Student: How does a binder cover exposed methionines and aromatic rings while accommodating the charged and polar groups around them? That is the problem at this site on Longitudinals lacking protein-like, from Drosophila melanogaster.

The target sequence is: MMSSDQQFFLKWNDFQTNMVTSFRHLRDEKSFTDVTLACEGQTCKAHKMVLSACSPYFKALLEENPSKHPIIILKDVSYIHLQAILEFMYAGEVNVSQEQLPAFLKTADRLKVKGLAETPSSIKREG

The starting minibinder, of 78 residues, is: SVEELFDYAFELLDKYDMDEKLVRALRLFRRNYRKSISAIRNMPFPSDAARERKLQEVREFAETMLKLLKQFVLDYNN

In silico complex, binder last:
Amino acid sequence: MMSSDQQFFLKWNDFQTNMVTSFRHLRDEKSFTDVTLACEGQTCKAHKMVLSACSPYFKALLEENPSKHPIIILKDVSYIHLQAILEFMYAGEVNVSQEQLPAFLKTADRLKVKGLAETPSSIKREG
Amino acid sequence: SVEELFDYAFELLDKYDMDEKLVRALRLFRRNYRKSISAIRNMPFPSDAARERKLQEVREFAETMLKLLKQFVLDYNN
């Protein structure tokens, strides 16, 4: 039996997640991405539609920057937390270690990520 | 209505001969939207007002996504 690290399972228990997950495989295949996010010298691509629907912070930035493929530089955001936030947006759920959880939630709050920012829909310790 | 926005989105994807991956994503989105609406209509809520509020939240979210998808398709083919 494999012992598990202390991990926290975060899930947005709401009907909106079903609609966003419809686009998950487009992220996996990197198809039709139209925005680049950069932090800590690393980049990843995403869909404006998903970012805007899941984050009023990104919605406002993208409305103010209507270029075809903007690059958004996120200062003071760690790349591991950005990747976890994207997973949460696209899948409606993510696992985060106990060590990383406070900083992750602070970042999600800064980016106004729906399902995390004010009162997470649920947080479970993964056993 | 949200269903009219879906109809228009499919018309745009067809008009611009968009990739089947995007068409499949929109098809799944419509299915999941309909499942969500049906679930809310059939599950218990504290009041009719609470049920209608949840339905409206789902409709508004779908409308937001559909408007952004429309903008993407138009920009992609501009």

Tutor: It begins by laying its second and third helices across that surface. All structures and binding outcomes here are computational estimates, and none has been measured. Each step makes substitutions in the best design so far and is judged against it.

Student: Binder A25, in helix 2, touches target F23 and L26. Is predicted binding worse or better with A25W?

Tutor: Far worse, so alanine stays. Tryptophan also reaches target M49, but binder F29 and N32 lose their hydrogen bonds to target S22. The bulky ring may push the helix out of position.

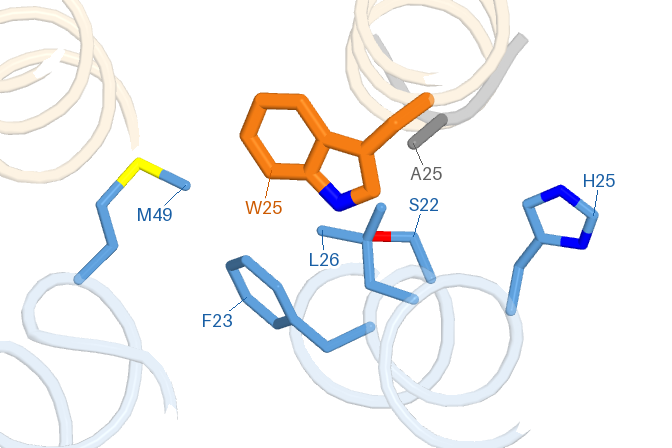
A25W is shown with target S22, F23, H25, L26 and M49, with the old side chain gray, the new one orange and target residues blue. Throughout, dashed lines are the polar contacts of just the one model drawn; the text counts only contacts that most of the models share.

Student: Binder M18 grazes target F32, and binder L69 rests on target M49. Is predicted binding enhanced by M18F with L69Y?

Tutor: No, it is essentially unaltered, and neither is kept. Binder F18 finds no stable partner, while Y69 adds target F23. Packing lost elsewhere, against target L26 and F15, may offset that gain.

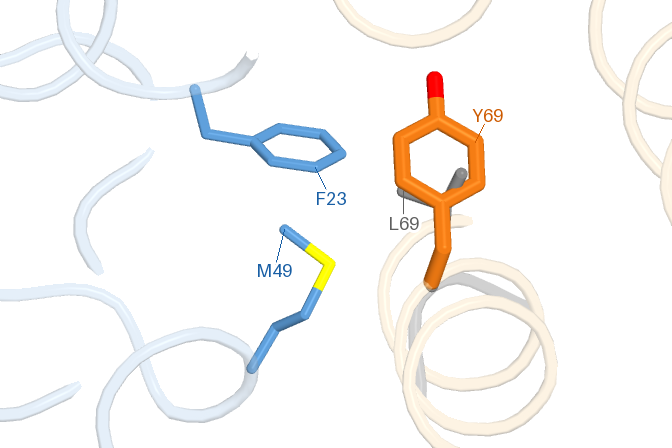
L69Y is shown with target F23 and M49.

Student: Binder M43 touches target F15, V58 touches target F15 and M19, and F72 touches target F32 and D34. Is the variant with M43F, V58K and F72L predicted to bind more tightly?

Tutor: No, binding is probably weaker, and all are dropped. Binder F43 loses target F15, K58 loses target M19, and L72 loses target D34. A charge beside nonpolar groups could be costly, though its effect is not isolated.

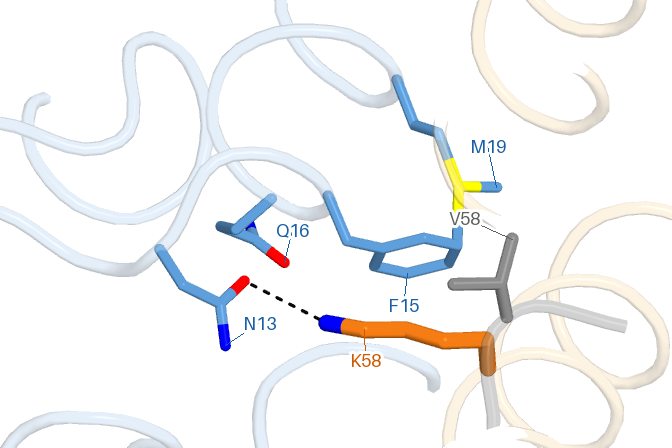
V58K is shown with target N13, F15, Q16 and M19.

Student: If F72Y were made alone, at that contact with target F32 and D34, would predicted binding suffer?

Tutor: No, it would improve slightly, and F72Y is carried forward. Tyrosine keeps both partners, and binder T64 gains target S52 and A53. A hydroxyl may suit this partly polar edge, although no new hydrogen bond appears.

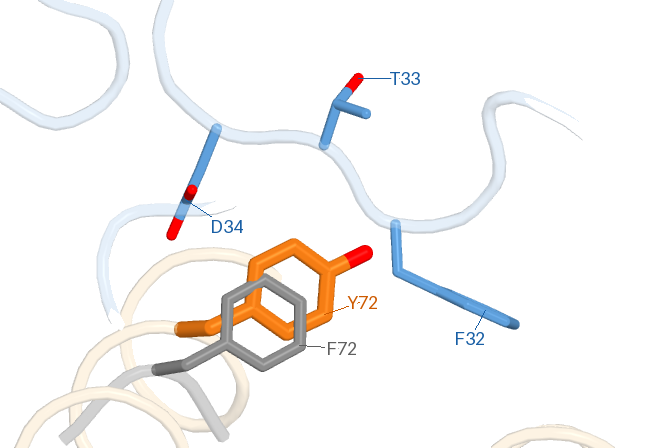
F72Y is shown with target F32, T33 and D34.

Student: Binder Q71 only brushes target K48 and P66. Is modelled binding diminished in the Q71W variant?

Tutor: Yes, greatly, so glutamine stays. Tryptophan makes no lasting contact, and binder L68 loses target K48. The contacts do not explain so large a drop.

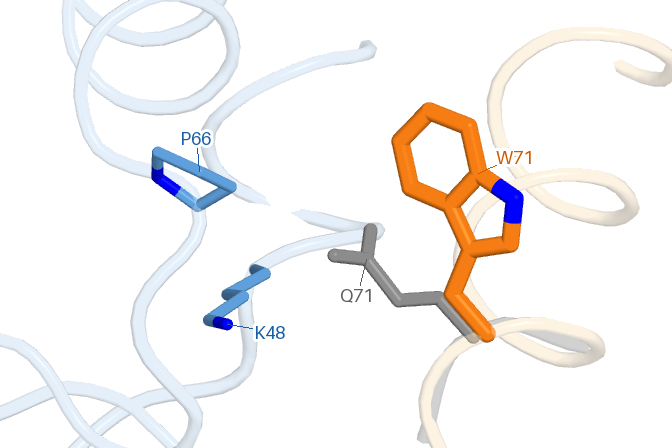
Q71W is shown with target K48 and P66.

Student: Binder F61 sits among target W12, Q16, M19, V20, A53 and C54. Further along helix 3, T64 meets target S52, A53 and K59, and L68 meets target K48, M49 and S52. What is the expected outcome of F61W, T64M and L68R?

Tutor: Greatly diminished binding, so none is kept. Binder W61 trades target C54 for K114, M64 keeps the same partners, and R68 hydrogen bonds to target S52 but loses target K48. Crowding by tryptophan, or a positive charge near target lysines, could be responsible.

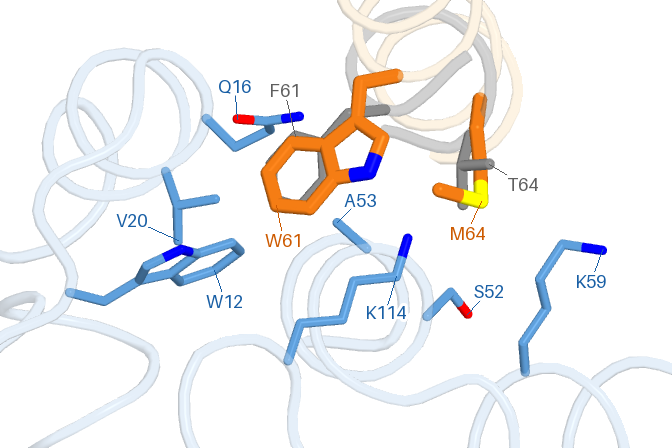
F61W and T64M are shown with target W12, Q16, V20, S52, A53, K59 and K114.

Student: Binder E4 and A49 have no regular partners, while Y72 touches target F32 and D34. Is predicted binding worse or better with E4A, A49E and Y72F?

Tutor: Neither; it is about the same, and the design stands. Binder positions 4 and 49 remain out of contact, and phenylalanine keeps both partners, suggesting that the hydroxyl matters little.

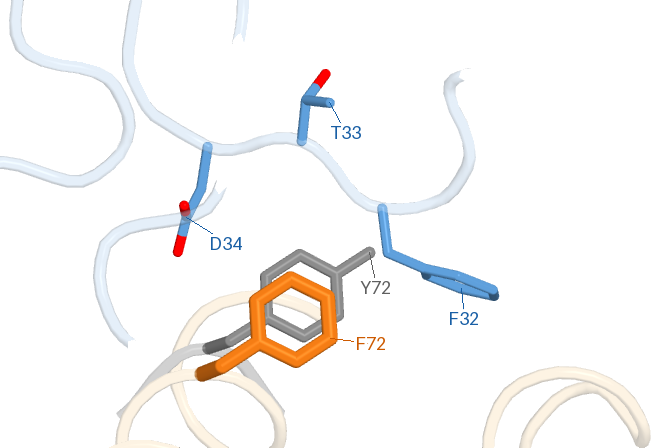
Y72F is shown with target F32, T33 and D34.

Student: Binder F29 touches target M19 and F23, and its backbone hydrogen bonds to target S22. Binder K54 touches target F15 and forms a salt bridge with target D14. Is predicted binding enhanced by F29M, A49E and K54Q?

Tutor: Yes, and all three are carried forward. Binder M29 preserves those contacts, E49 has none, and Q54 keeps target F15 without the salt bridge. Binder N32 and S36 gain hydrogen bonds to target N18, and S36 gains another to the backbone of target F15. Flexible methionine may let helix 2 settle closer, but no single substitution can be credited.

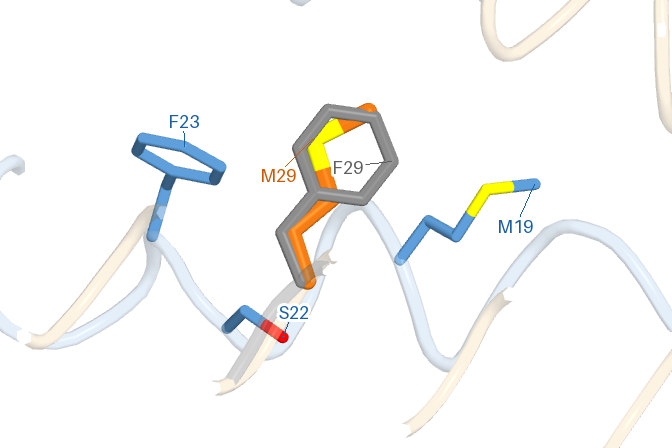
F29M is shown with target M19, S22 and F23.

Student: In the binder's loops, D19 touches target F32 and M43 touches target F15. Binder K67 forms a salt bridge with target E63. Do D19F, M43V and K67N give tighter predicted binding?

Tutor: No, weaker, and they are discarded. Binder F19 adds target L26, but V43 and N67 both lose hold of the target. Those shorter side chains plausibly give up more than the new ring supplies.

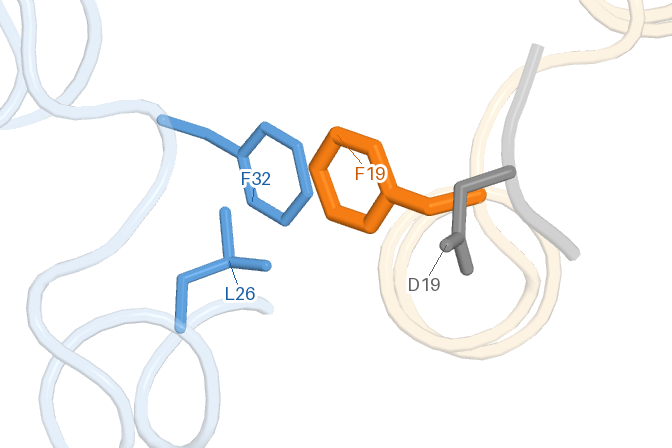
D19F is shown with target L26 and F32.

Student: Binder S36 hydrogen bonds to target F15 and N18, and Y72 lies against target F32 and D34. If S36A and Y72L were made, would predicted binding suffer?

Tutor: No, it would hold steady, though neither is adopted. Alanine still touches target F15, and leucine still touches target F32. The serine's hydrogen bonds disappear, so they seem dispensable here.

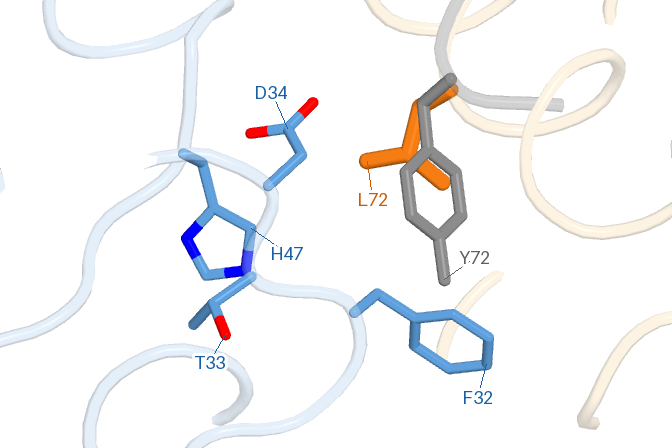
Y72L is shown with target F32, T33, D34 and H47.

Student: Binder D75, late in helix 3, touches target K68. Is computed binding diminished in the D75H variant?

Tutor: Yes, so aspartate stays. Histidine keeps the contact and adds a backbone hydrogen bond to that lysine, but binder N32 loses its bond to target S22. That loss, or removing a negative charge near lysine, may outweigh the gain.

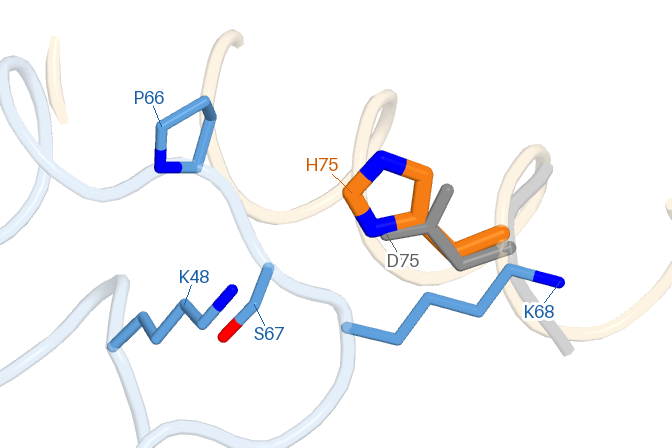
D75H is shown with target K48, P66, S67 and K68.

Student: Binder L28 touches target S22, and binder L68 touches target K48, M49 and S52. What is the expected outcome of L28R with L68F?

Tutor: Improved binding, and both enter the best design so far. Arginine simply keeps target S22, while phenylalanine retains its position's partners and extends to target L62 and E63. The ring's wider coverage seems the likelier cause, though the substitutions come together.

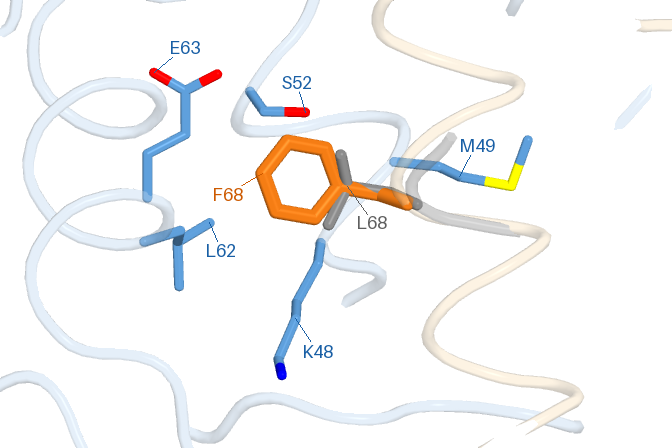
L68F is shown with target K48, M49, S52, L62 and E63.

Student: Binder Q54 now hydrogen bonds to target D14 and touches target F15; Y72 still meets target F32 and D34. Is predicted binding worse or better with Q54K and Y72S?

Tutor: Neither, so they are left out. Lysine restores the salt bridge to target D14 but loses target F15. Serine touches target F32 and hydrogen bonds to target D34. These may be roughly even exchanges.

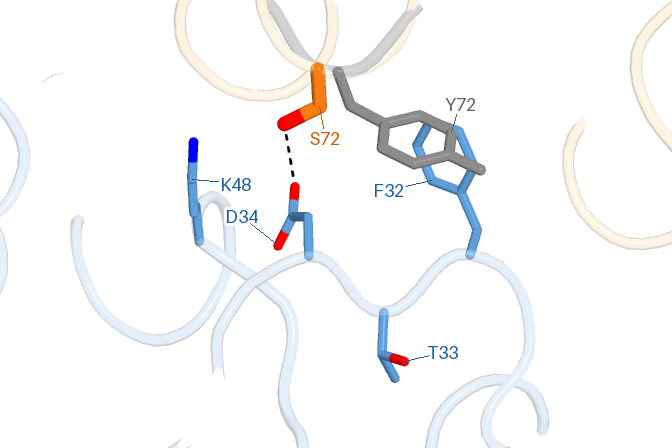
Y72S is shown with target F32, T33, D34 and K48.

Student: Binder R24, in helix 2, has no persistent target contact. Is modelled binding enhanced by R24K?

Tutor: No, it is essentially unaltered, and arginine stays. Lysine carries the same charge and also lacks a partner, which likely explains the indifference.

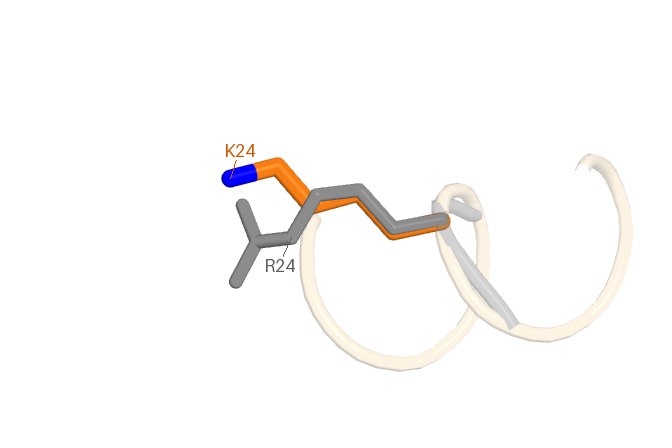
R24K is shown with no target residue close enough to draw.

Student: Binder Q54 contacts target D14 and F15, E57 sits near the like charge of target D14, and D75 touches target K68. Are Q54Y, E57Q and D75Y predicted to tighten binding?

Tutor: No, it is essentially unchanged, and none is retained. Binder Y54 hydrogen bonds to target D14 and F15 and reaches target I123, Q57 removes the charge conflict, and Y75 adds target S67. Binder S36 loses its hydrogen bonds, but the contacts do not clearly explain the absence of a gain. The charge at binder position 75 appears nonessential in this combination.

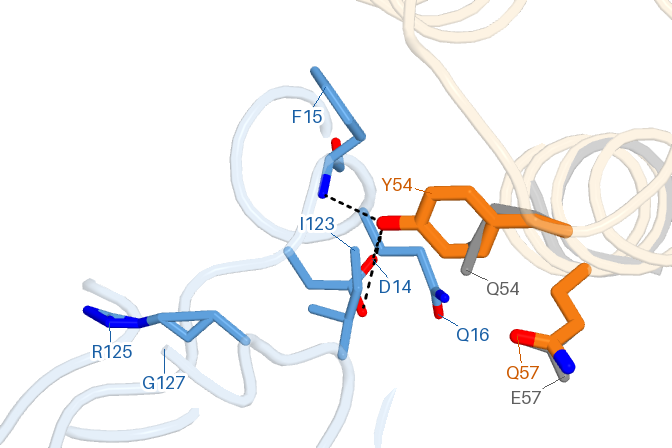
Q54Y and E57Q are shown with target D14, F15, Q16, I123, R125 and G127.

Student: Binder R28 touches target S22, Y72 touches target F32 and D34, and the backbone of binder N78 hydrogen bonds to target K68. Would predicted binding suffer with R28L, Y72F and N78Q?

Tutor: No, it would hold steady, and the design stands. Leucine and phenylalanine keep those partners, while glutamine only skims target K68. Giving up arginine at no apparent cost supports L68F as the source of the earlier gain.

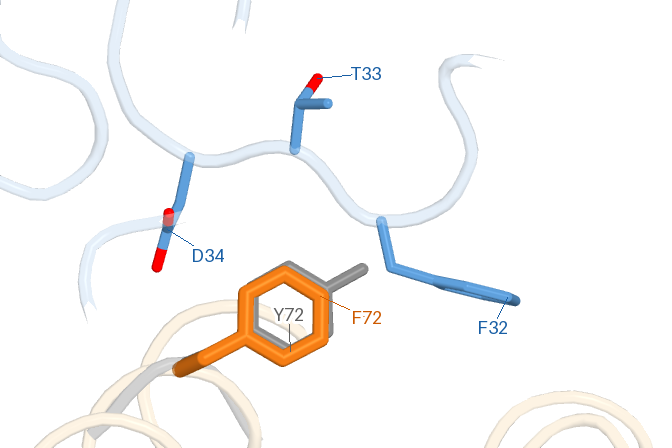
Y72F is shown with target F32, T33 and D34.

Student: Binder E60 has no stable partner, unlike Y72 with target F32 and D34. Is predicted binding diminished by E60D with Y72F?

Tutor: No, it is about the same, and neither is kept. Aspartate stays out of contact and phenylalanine holds both partners, so the two rings again seem nearly interchangeable.

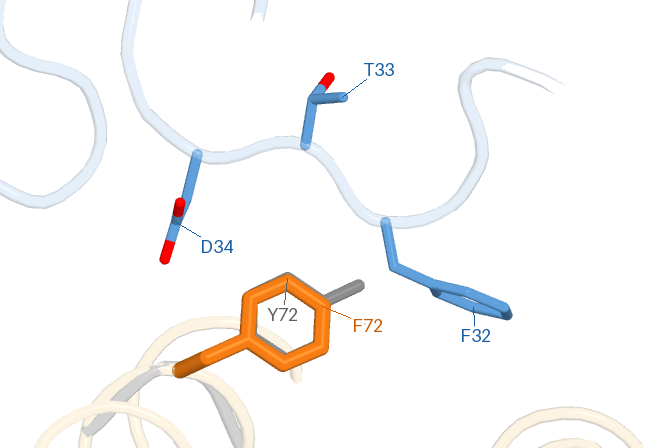
Y72F is shown with target F32, T33 and D34.

Student: Which design is best overall?

Tutor: The one carrying L28R, F29M, A49E, K54Q, L68F and F72Y. It is predicted to bind far better than the start, with a confidently modelled interface.

Its sequence is: SVEELFDYAFELLDKYDMDEKLVRALRRMRRNYRKSISAIRNMPFPSDEARERQLQEVREFAETMLKFLKQYVLDYNN

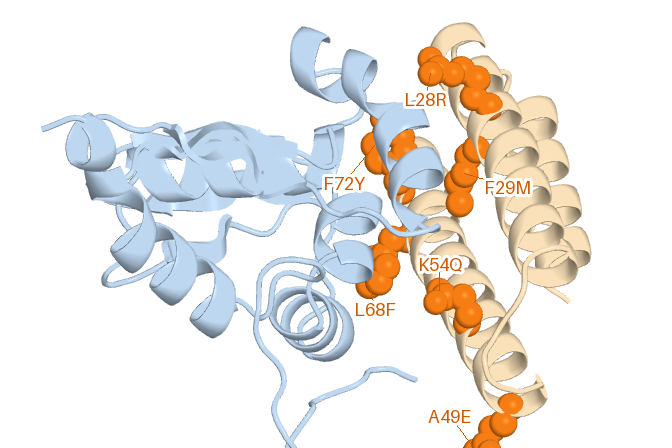
The final complex shows the target in pale blue and the binder in pale orange, with side chains that differ from the start as orange spheres.

Student: What does this target want from a binder?

Tutor: The predictions favor a nonpolar core of well-fitted side chains. On binder helix 3, F61 sits among target W12, M19, V20 and A53, M65 spans target M19, F23 and M49, and F68 reaches from target M49 to L62. On helix 2, they favor small A25 against target F23, along with flexible M29, whose benefit is seen only together with A49E and K54Q.

Around that core, the favored design has binder N32 hydrogen bonding to target N18 and S22, binder M43 covering target F15, binder K67 pairing with target E63, and binder D75 beside target K68. Binder positions 28, 36, 54 and 72 tolerate varied side chains in the combinations tried.

The predictions argue against tryptophan at binder position 25 or 71 and histidine at 75. Less certainly, since the substitutions come in groups, they also disfavor enlarging binder F61, placing positive charges at 58 or 68, and shortening M43 and K67.